# Nanobody replacements at a helical site on a DUF3606 protein

A phenylalanine projects from a helix of the target, a DUF3606 domain-containing protein from Mesorhizobium, and meets both loop and framework residues of the starting nanobody (VHH). All structures and outcomes here are computed predictions, and no binding was measured.

Target sequence: MRPAVGSHGRDIRKMTDEQEKPPAATDDVVRRLVNKTGITEAQARELVAFLGRNNWTSLLREARILNPKP

Starting nanobody: EVQLVESGGGLVQPGGSLRLSCAASGFFKSPFEIIGWVRRAPGKGEELVAYISRYSRSTDYADSVKGRFTISADISKNTAYLQMNSLRVEDTAVYYCAKYDTIGGEPSTHWGQGTLVTVSS

Here is the predicted structure of the unmutated complex.
Amino acid sequence: MRPAVGSHGRDIRKMTDEQEKPPAATDDVVRRLVNKTGITEAQARELVAFLGRNNWTSLLREARILNPKP
Amino acid sequence: EVQLVESGGGLVQPGGSLRLSCAASGFFKSPFEIIGWVRRAPGKGEELVAYISRYSRSTDYADSVKGRFTISADISKNTAYLQMNSLRVEDTAVYYCAKYDTIGGEPSTHWGQGTLVTVSS
Repeated sequence: MRPAVGSHGRDIRKMTDEQEKPPAATDDVVRRLVNKTGITEAQARELVAFLGRNNWTSLLREARILNPKP
Repeated sequence: EVQLVESGGGLVQPGGSLRLSCAASGFFKSPFEIIGWVRRAPGKGEELVAYISRYSRSTDYADSVKGRFTISADISKNTAYLQMNSLRVEDTAVYYCAKYDTIGGEPSTHWGQGTLVTVSS
């Protein structure tokens, strides 16, 4: 059975869309953190799990400590 | 193999104080990188309460607890403490200790089982 990701149609008339937290929100924060700081995706995911995806200031501060530029 | 042991929760009246402790145990202890508390109040999501970072030397608090809670650490024991003063009914929650580290280059977050804090008159 294929996941419902096919065709992207799920988001069109999903006015209840406000009800569910889209999975991409966490992935978006993780990607931003990796891009901004150079830490690994694994490091970013664990930081987000601990500090919360809405705590960008702390995420960025701690991520920069994990990857001080070479 | 790291286990987090929380203690210090309980029932307290508004205005009272409690001190939570969180100790990491295990054969190969490492200095924590970030350790702190997340709480879940009845009917609400998780809220980061406080953390302390070894590298940034930063502490941070939720706005709702600033001035009332103090986090501290004994790095040699891999232990953190949360002194909670001037407790309010809205502080009622299960408090989870969490520790983030990168033992062996693999990042991981460890969570305790939680300790209940109930503030009620």

Numbering is sequential along each chain and follows no antibody scheme. The target's phenylalanine, Phe50, lies against Ile34, Ala98, Tyr100 and Trp111 of the binder. CDR2 faces a polar patch formed by target Ser58, Arg61 and Glu62, while CDR3 extends along target Ala42, Gln43 and Glu46. Each variant is made from the running best, initially the starting nanobody, and compared with it.

## 1. Y51Q

Glutamine replaces Tyr51 in CDR2, which rests against target Leu51, Ser58 and Glu62 and hydrogen-bonds to Ser58, Arg61 and Glu62. The variant comes out behind in the prediction, with no reliable placement on the target. Glutamine can form hydrogen bonds, but probably cannot match the reach and packing surface of the ring.

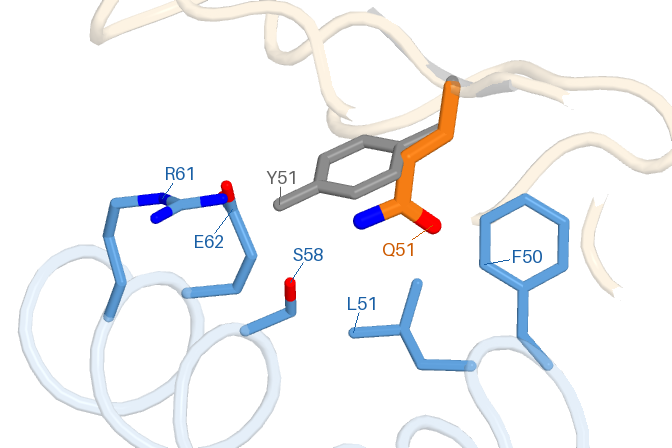
The Y51Q replacement, with the old side chain in gray, the new one in orange, and target Phe50, Leu51, Ser58, Arg61 and Glu62 in blue. Dashes in these pictures mark polar contacts in a single prediction; the text counts only contacts that most of the models share.

## 2. I34H

Ile34 in CDR1, which touches target Phe50 and Glu62, becomes histidine. A weaker binder is expected. The new contacts are uncertain, but a flat, polar imidazole may fit beside Phe50 less well than a branched hydrocarbon.

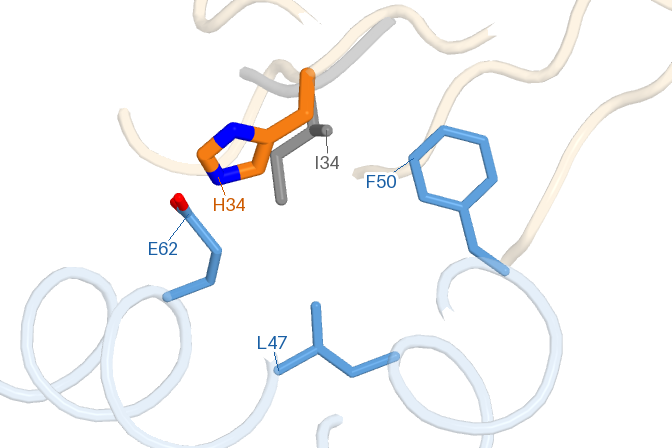
I34H with target Leu47, Phe50 and Glu62.

## 3. A98F

Ala98 in CDR3 sets its methyl group against target Phe50, and this variant puts phenylalanine there. The prediction places it behind the running best and yields no dependable binding geometry. The space next to Phe50 is probably too small for another ring.

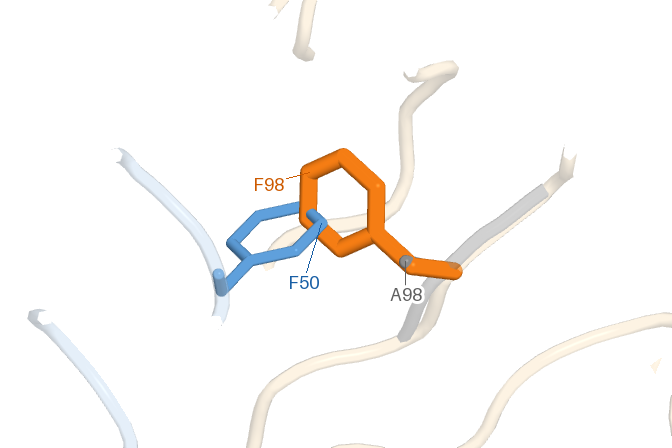
A98F beside target Phe50.

## 4. S108A

Alanine takes the place of Ser108, a CDR3 residue with no lasting target contact. The variant is expected to bind more weakly. Its placement is unresolved, and the contacts do not explain the loss.

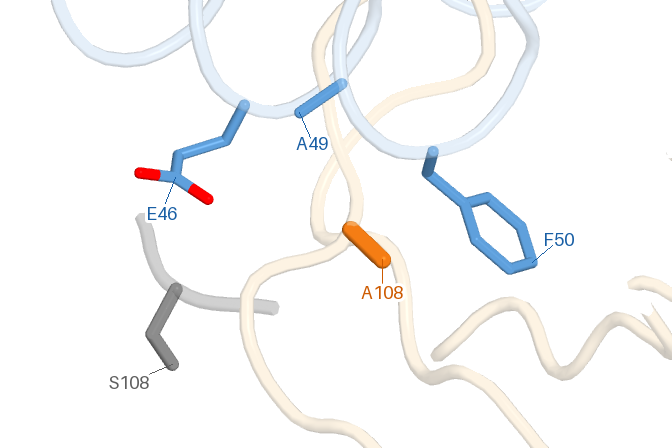
S108A with target Glu46, Ala49 and Phe50.

## 5. I34D

Binder Ile34, in contact with target Phe50 and Glu62, now becomes aspartate. This variant falls behind in the prediction and has no well-defined pose. A carboxylate is likely to be costly to bury against Phe50 and may repel Glu62. Together with histidine, it suggests that this position prefers a nonpolar side chain.

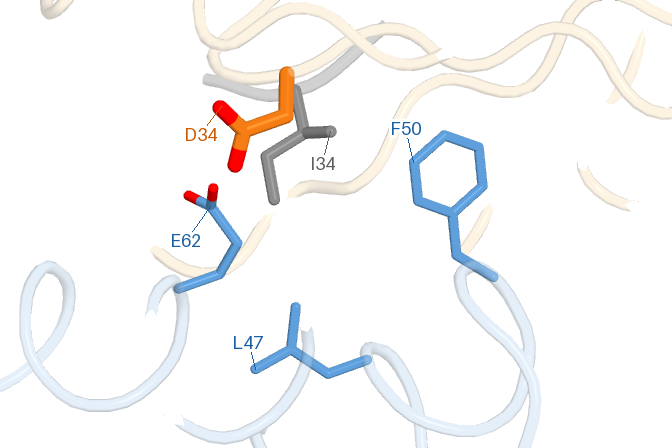
I34D with target Leu47, Phe50 and Glu62.

## 6. Y51N

Asparagine replaces binder Tyr51, which spans target Leu51 and the polar patch of Ser58, Arg61 and Glu62. Predicted binding is weaker, and the complex is poorly defined. Like glutamine, this amide presumably cannot cover the leucine while reaching the polar partners.

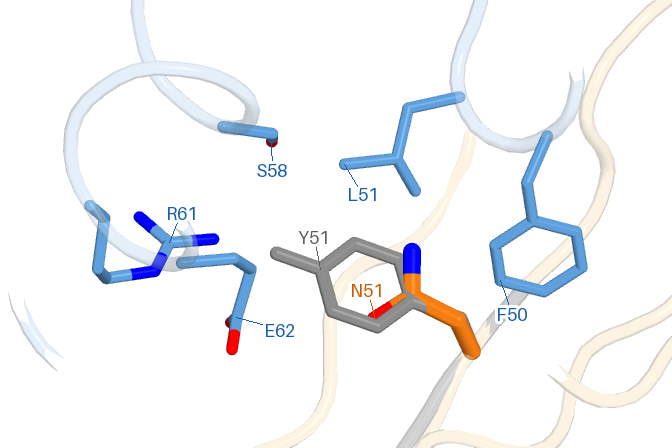
Y51N with target Phe50, Leu51, Ser58, Arg61 and Glu62.

## 7. K99F

Lys99 in CDR3 makes no consistent contact with the target and is exchanged for phenylalanine. The two designs come out about level in the prediction, so the running best stays. The ring also finds no steady partner, which probably explains why so large a chemical change matters so little.

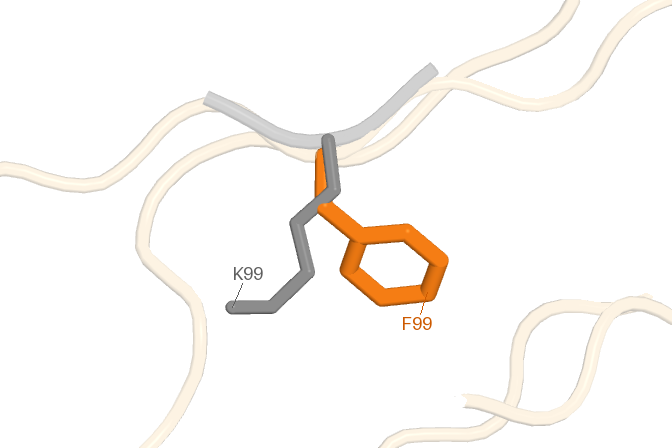
K99F, with no target residue near enough to be drawn.

## 8. S58R

The binder's own Ser58, in CDR2, lies against target Arg61 and becomes arginine. Expected binding is essentially unchanged, and the replacement is not kept. The pose is too uncertain to show how the two positive side chains are accommodated.

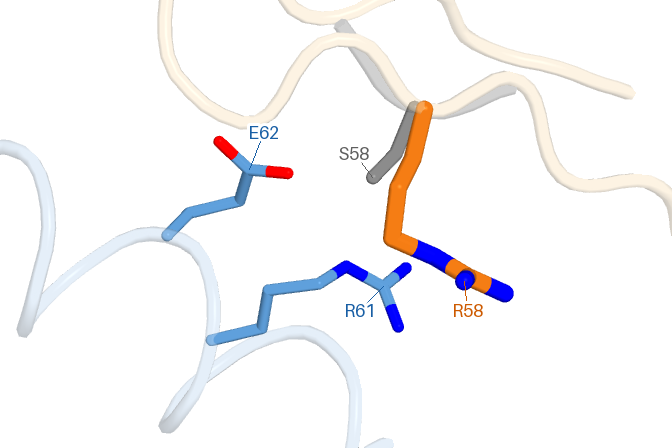
S58R near target Arg61 and Glu62.

## 9. I35V

Ile35 in CDR1, which only grazes target Phe50, is shortened to valine. The prediction puts the variant neither ahead nor behind, and isoleucine stays. No trustworthy pose emerges, although such a marginal contact plausibly leaves little to lose.

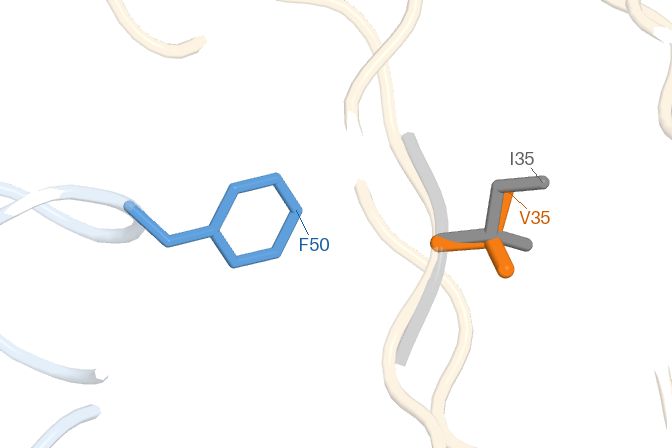
I35V with target Phe50.

## 10. F32Y

Phe32 in CDR1, which has no stable target contact, gains a hydroxyl group by becoming tyrosine. The variant comes out ahead in the prediction and becomes the running best.

Tyr32 hydrogen-bonds to target Glu62 and lies against Glu62, Ile65 and Leu66. The pose shifts: binder Ile34 and Ser56 lose their respective packing and hydrogen bond with Glu62, and binder Tyr55 leaves Ile65. The hydroxyl probably anchors the ring over the nonpolar side chains, outweighing these losses.

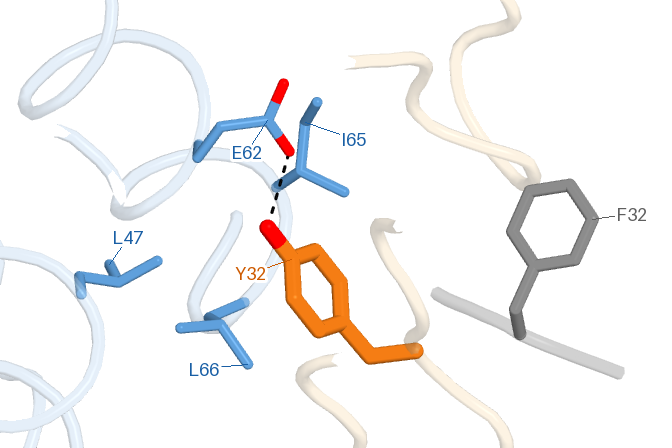
F32Y with target Leu47, Glu62, Ile65 and Leu66.

## 11. Y32R

Arginine replaces the binder's new Tyr32, which bonds to target Glu62 and covers Ile65 and Leu66. The result is expected to be a weaker binder. Although arginine could in principle pair with Glu62, no reliable pose supports this, and its charged tip may suit the nonpolar neighbors poorly.

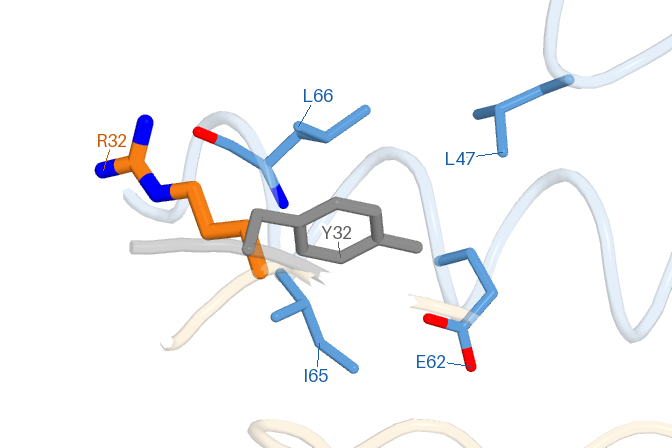
Y32R with target Leu47, Glu62, Ile65 and Leu66.

## 12. Y100K

Tyr100 in CDR3 hydrogen-bonds to the backbone of target Gln43 and nestles among Glu46, Leu47, Phe50 and Leu66. With lysine in its place, the design comes out far behind in the prediction and cannot be positioned with confidence. The likely cause is the exchange of a broad ring and its hydrogen bond for a flexible, charged chain in largely hydrophobic surroundings.

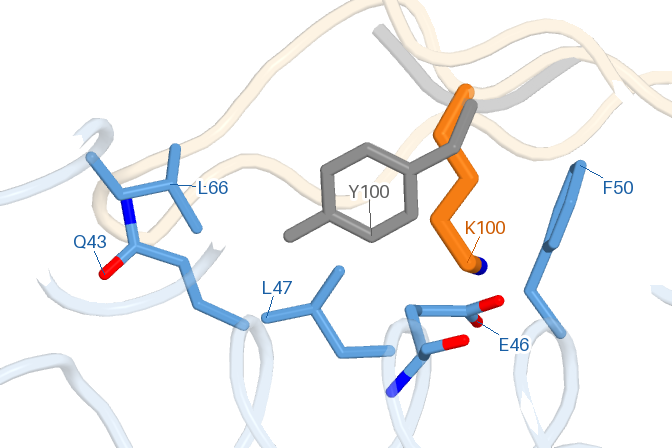
Y100K with target Gln43, Glu46, Leu47, Phe50 and Leu66.

## 13. Y51N

Asparagine replaces Tyr51 in the binder that now carries F32Y. Here Tyr51 touches target Leu51, Ser58 and Glu62 and hydrogen-bonds to Arg61 and Glu62. The variant trails the running best in the prediction, with uncertain contacts. Tyr32 apparently cannot compensate for Tyr51, even though both engage Glu62.

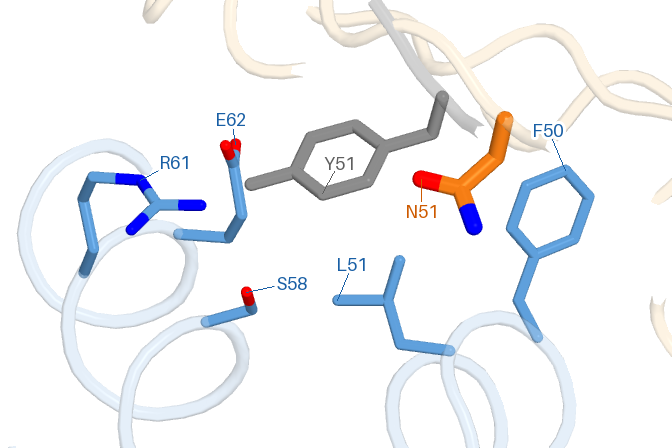
Y51N among target Phe50, Leu51, Ser58, Arg61 and Glu62.

## 14. Y32I

Binder Tyr32, lying on target Glu62, Ile65 and Leu66, becomes isoleucine. Weaker binding is expected, and the model settles on no clear arrangement. Isoleucine keeps the hydrophobic character, but its side chain cannot hydrogen-bond to Glu62, which may account for the loss.

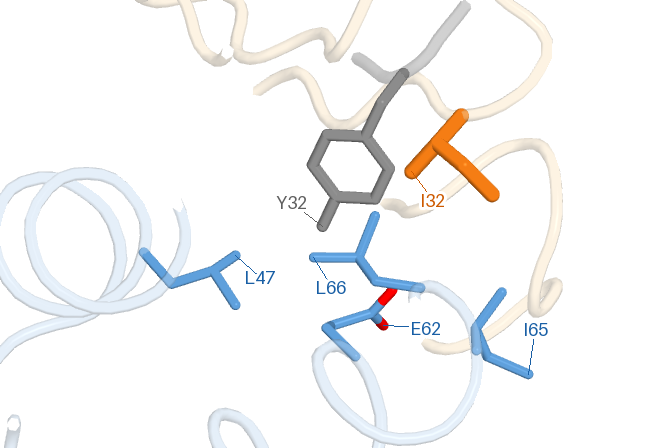
Y32I with target Leu47, Glu62, Ile65 and Leu66.

## 15. Y32N

Asparagine is placed at binder position 32, where tyrosine links target Glu62 with Ile65 and Leu66. In the prediction this variant comes out behind, with its placement in doubt. The amide can donate a hydrogen bond but is probably too short and polar to serve both parts of the surface.

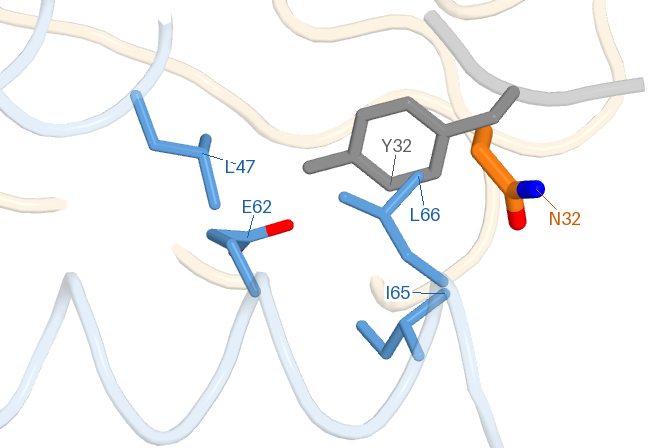
Y32N with target Leu47, Glu62, Ile65 and Leu66.

## 16. S53D

Ser53 in CDR2, a hydrogen-bond partner of target Glu62, becomes aspartate. The variant is expected to be a much weaker binder. No dependable structure results, but repulsion is a likely reason, since a negative charge replaces a hydroxyl next to the Glu62 carboxylate.

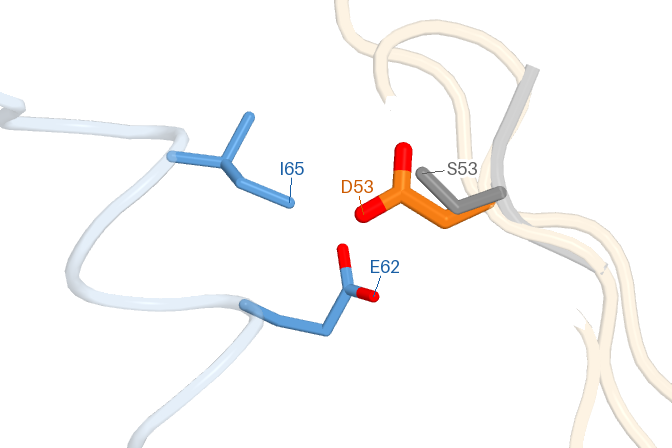
S53D near target Glu62 and Ile65.

## 17. T109L

Leucine replaces Thr109 in CDR3, which hydrogen-bonds to target Glu46. The prediction puts this variant ahead, and the running best now carries F32Y/T109L.

Leu109 rests against target Glu46, Ala49 and Phe50, and binder framework residue Val38 also comes into contact with Phe50. Enclosing the phenylalanine more fully appears to be worth more than the threonine's hydrogen bond, for which water may compete.

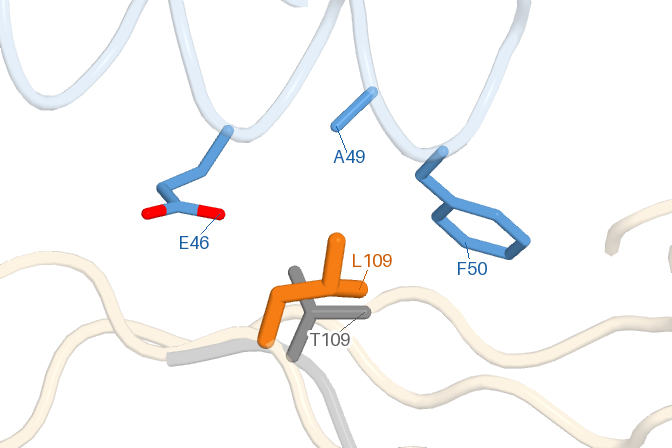
T109L with target Glu46, Ala49 and Phe50.

## 18. Y32P

Binder Tyr32, still bonded to target Glu62 and touching Ile65 and Leu66, becomes proline. The design is expected to bind less strongly than the running best.

Pro32 has no lasting target contact. Binder Ile34 also loses target Leu51, and binder Leu109 loses target Ala49. In CDR2, Tyr51 and Ser53 gain hydrogen bonds to target Ser58 and Glu62, respectively, and Ser56 meets target Arg61. These gains seem insufficient to offset the missing tyrosine and packing.

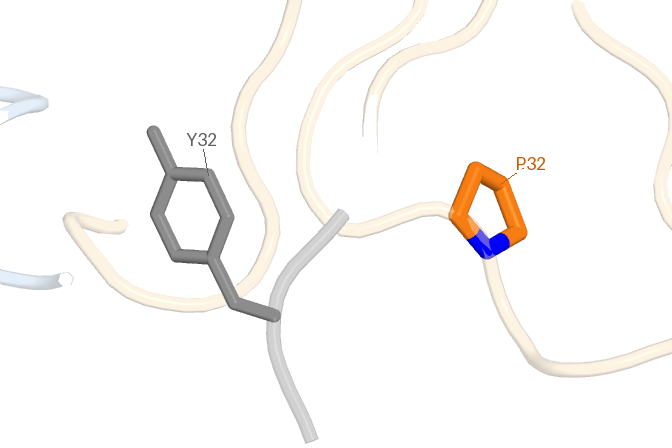
Y32P, with no target residue near enough to be drawn.

## 19. T102V

Thr102 in CDR3 only brushes target Gln43 and Leu66, and replacing it with valine swaps its hydroxyl for a methyl group. The variant comes out ahead in the prediction and is kept.

Val102 packs against both target residues, while binder Tyr100 gives up its contact with Leu66. A nonpolar side chain of nearly the same shape probably settles more readily against the leucine because it has no hydroxyl to strip of water.

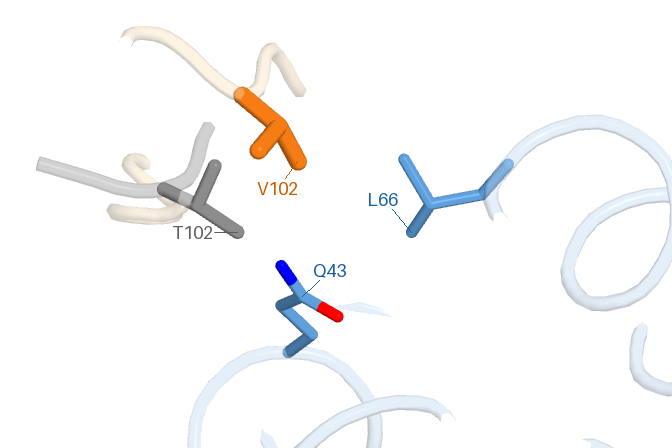
T102V with target Gln43 and Leu66.

## The final design

The overall best design carries F32Y/T102V/T109L. It comes out far ahead of the starting nanobody in the prediction, and its interface is modelled with confidence.

Final sequence: EVQLVESGGGLVQPGGSLRLSCAASGFFKSPYEIIGWVRRAPGKGEELVAYISRYSRSTDYADSVKGRFTISADISKNTAYLQMNSLRVEDTAVYYCAKYDVIGGEPSLHWGQGTLVTVSS

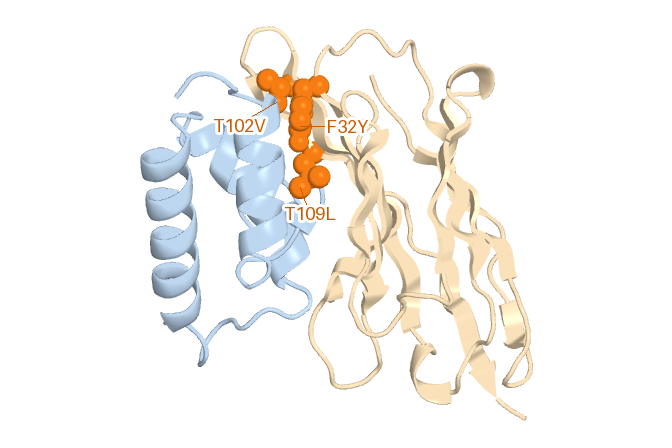
The whole final complex, with the target in pale blue, the binder in pale orange, and the side chains changed by F32Y/T102V/T109L as orange spheres.

## What this target wants from a binder

The predictions favor a close, nonpolar enclosure of target Phe50. On the binder this means an aliphatic Ile34, a small Ala98, an aromatic Tyr100 and a hydrophobic Leu109, backed by framework Val38 and Leu48. Val102 extends the packing to target Gln43 and Leu66.

Around target Glu62, they favor tyrosine at binder positions 32 and 51, where each supplies both a ring for packing and a hydroxyl for hydrogen bonding. None of the alternatives tried at either position matches it. The modelled interface also includes binder Asp60, which forms a salt bridge with target Arg61 and a hydrogen bond with target Ser58. In CDR3, the Gly105 backbone bonds to target Gln43, and Pro107 lies along target Ala42, Gln43 and Glu46. These binder residues, like Val38 and Leu48, remain untested by replacement.

The predictions most strongly disfavor aspartate at binder position 53, beside target Glu62, and lysine in place of binder Tyr100. They also argue against polar side chains at binder position 34, a bulky ring at 98 and, for unclear reasons, alanine at 108. The replacements tried at 35, 58 and 99 make little predicted difference.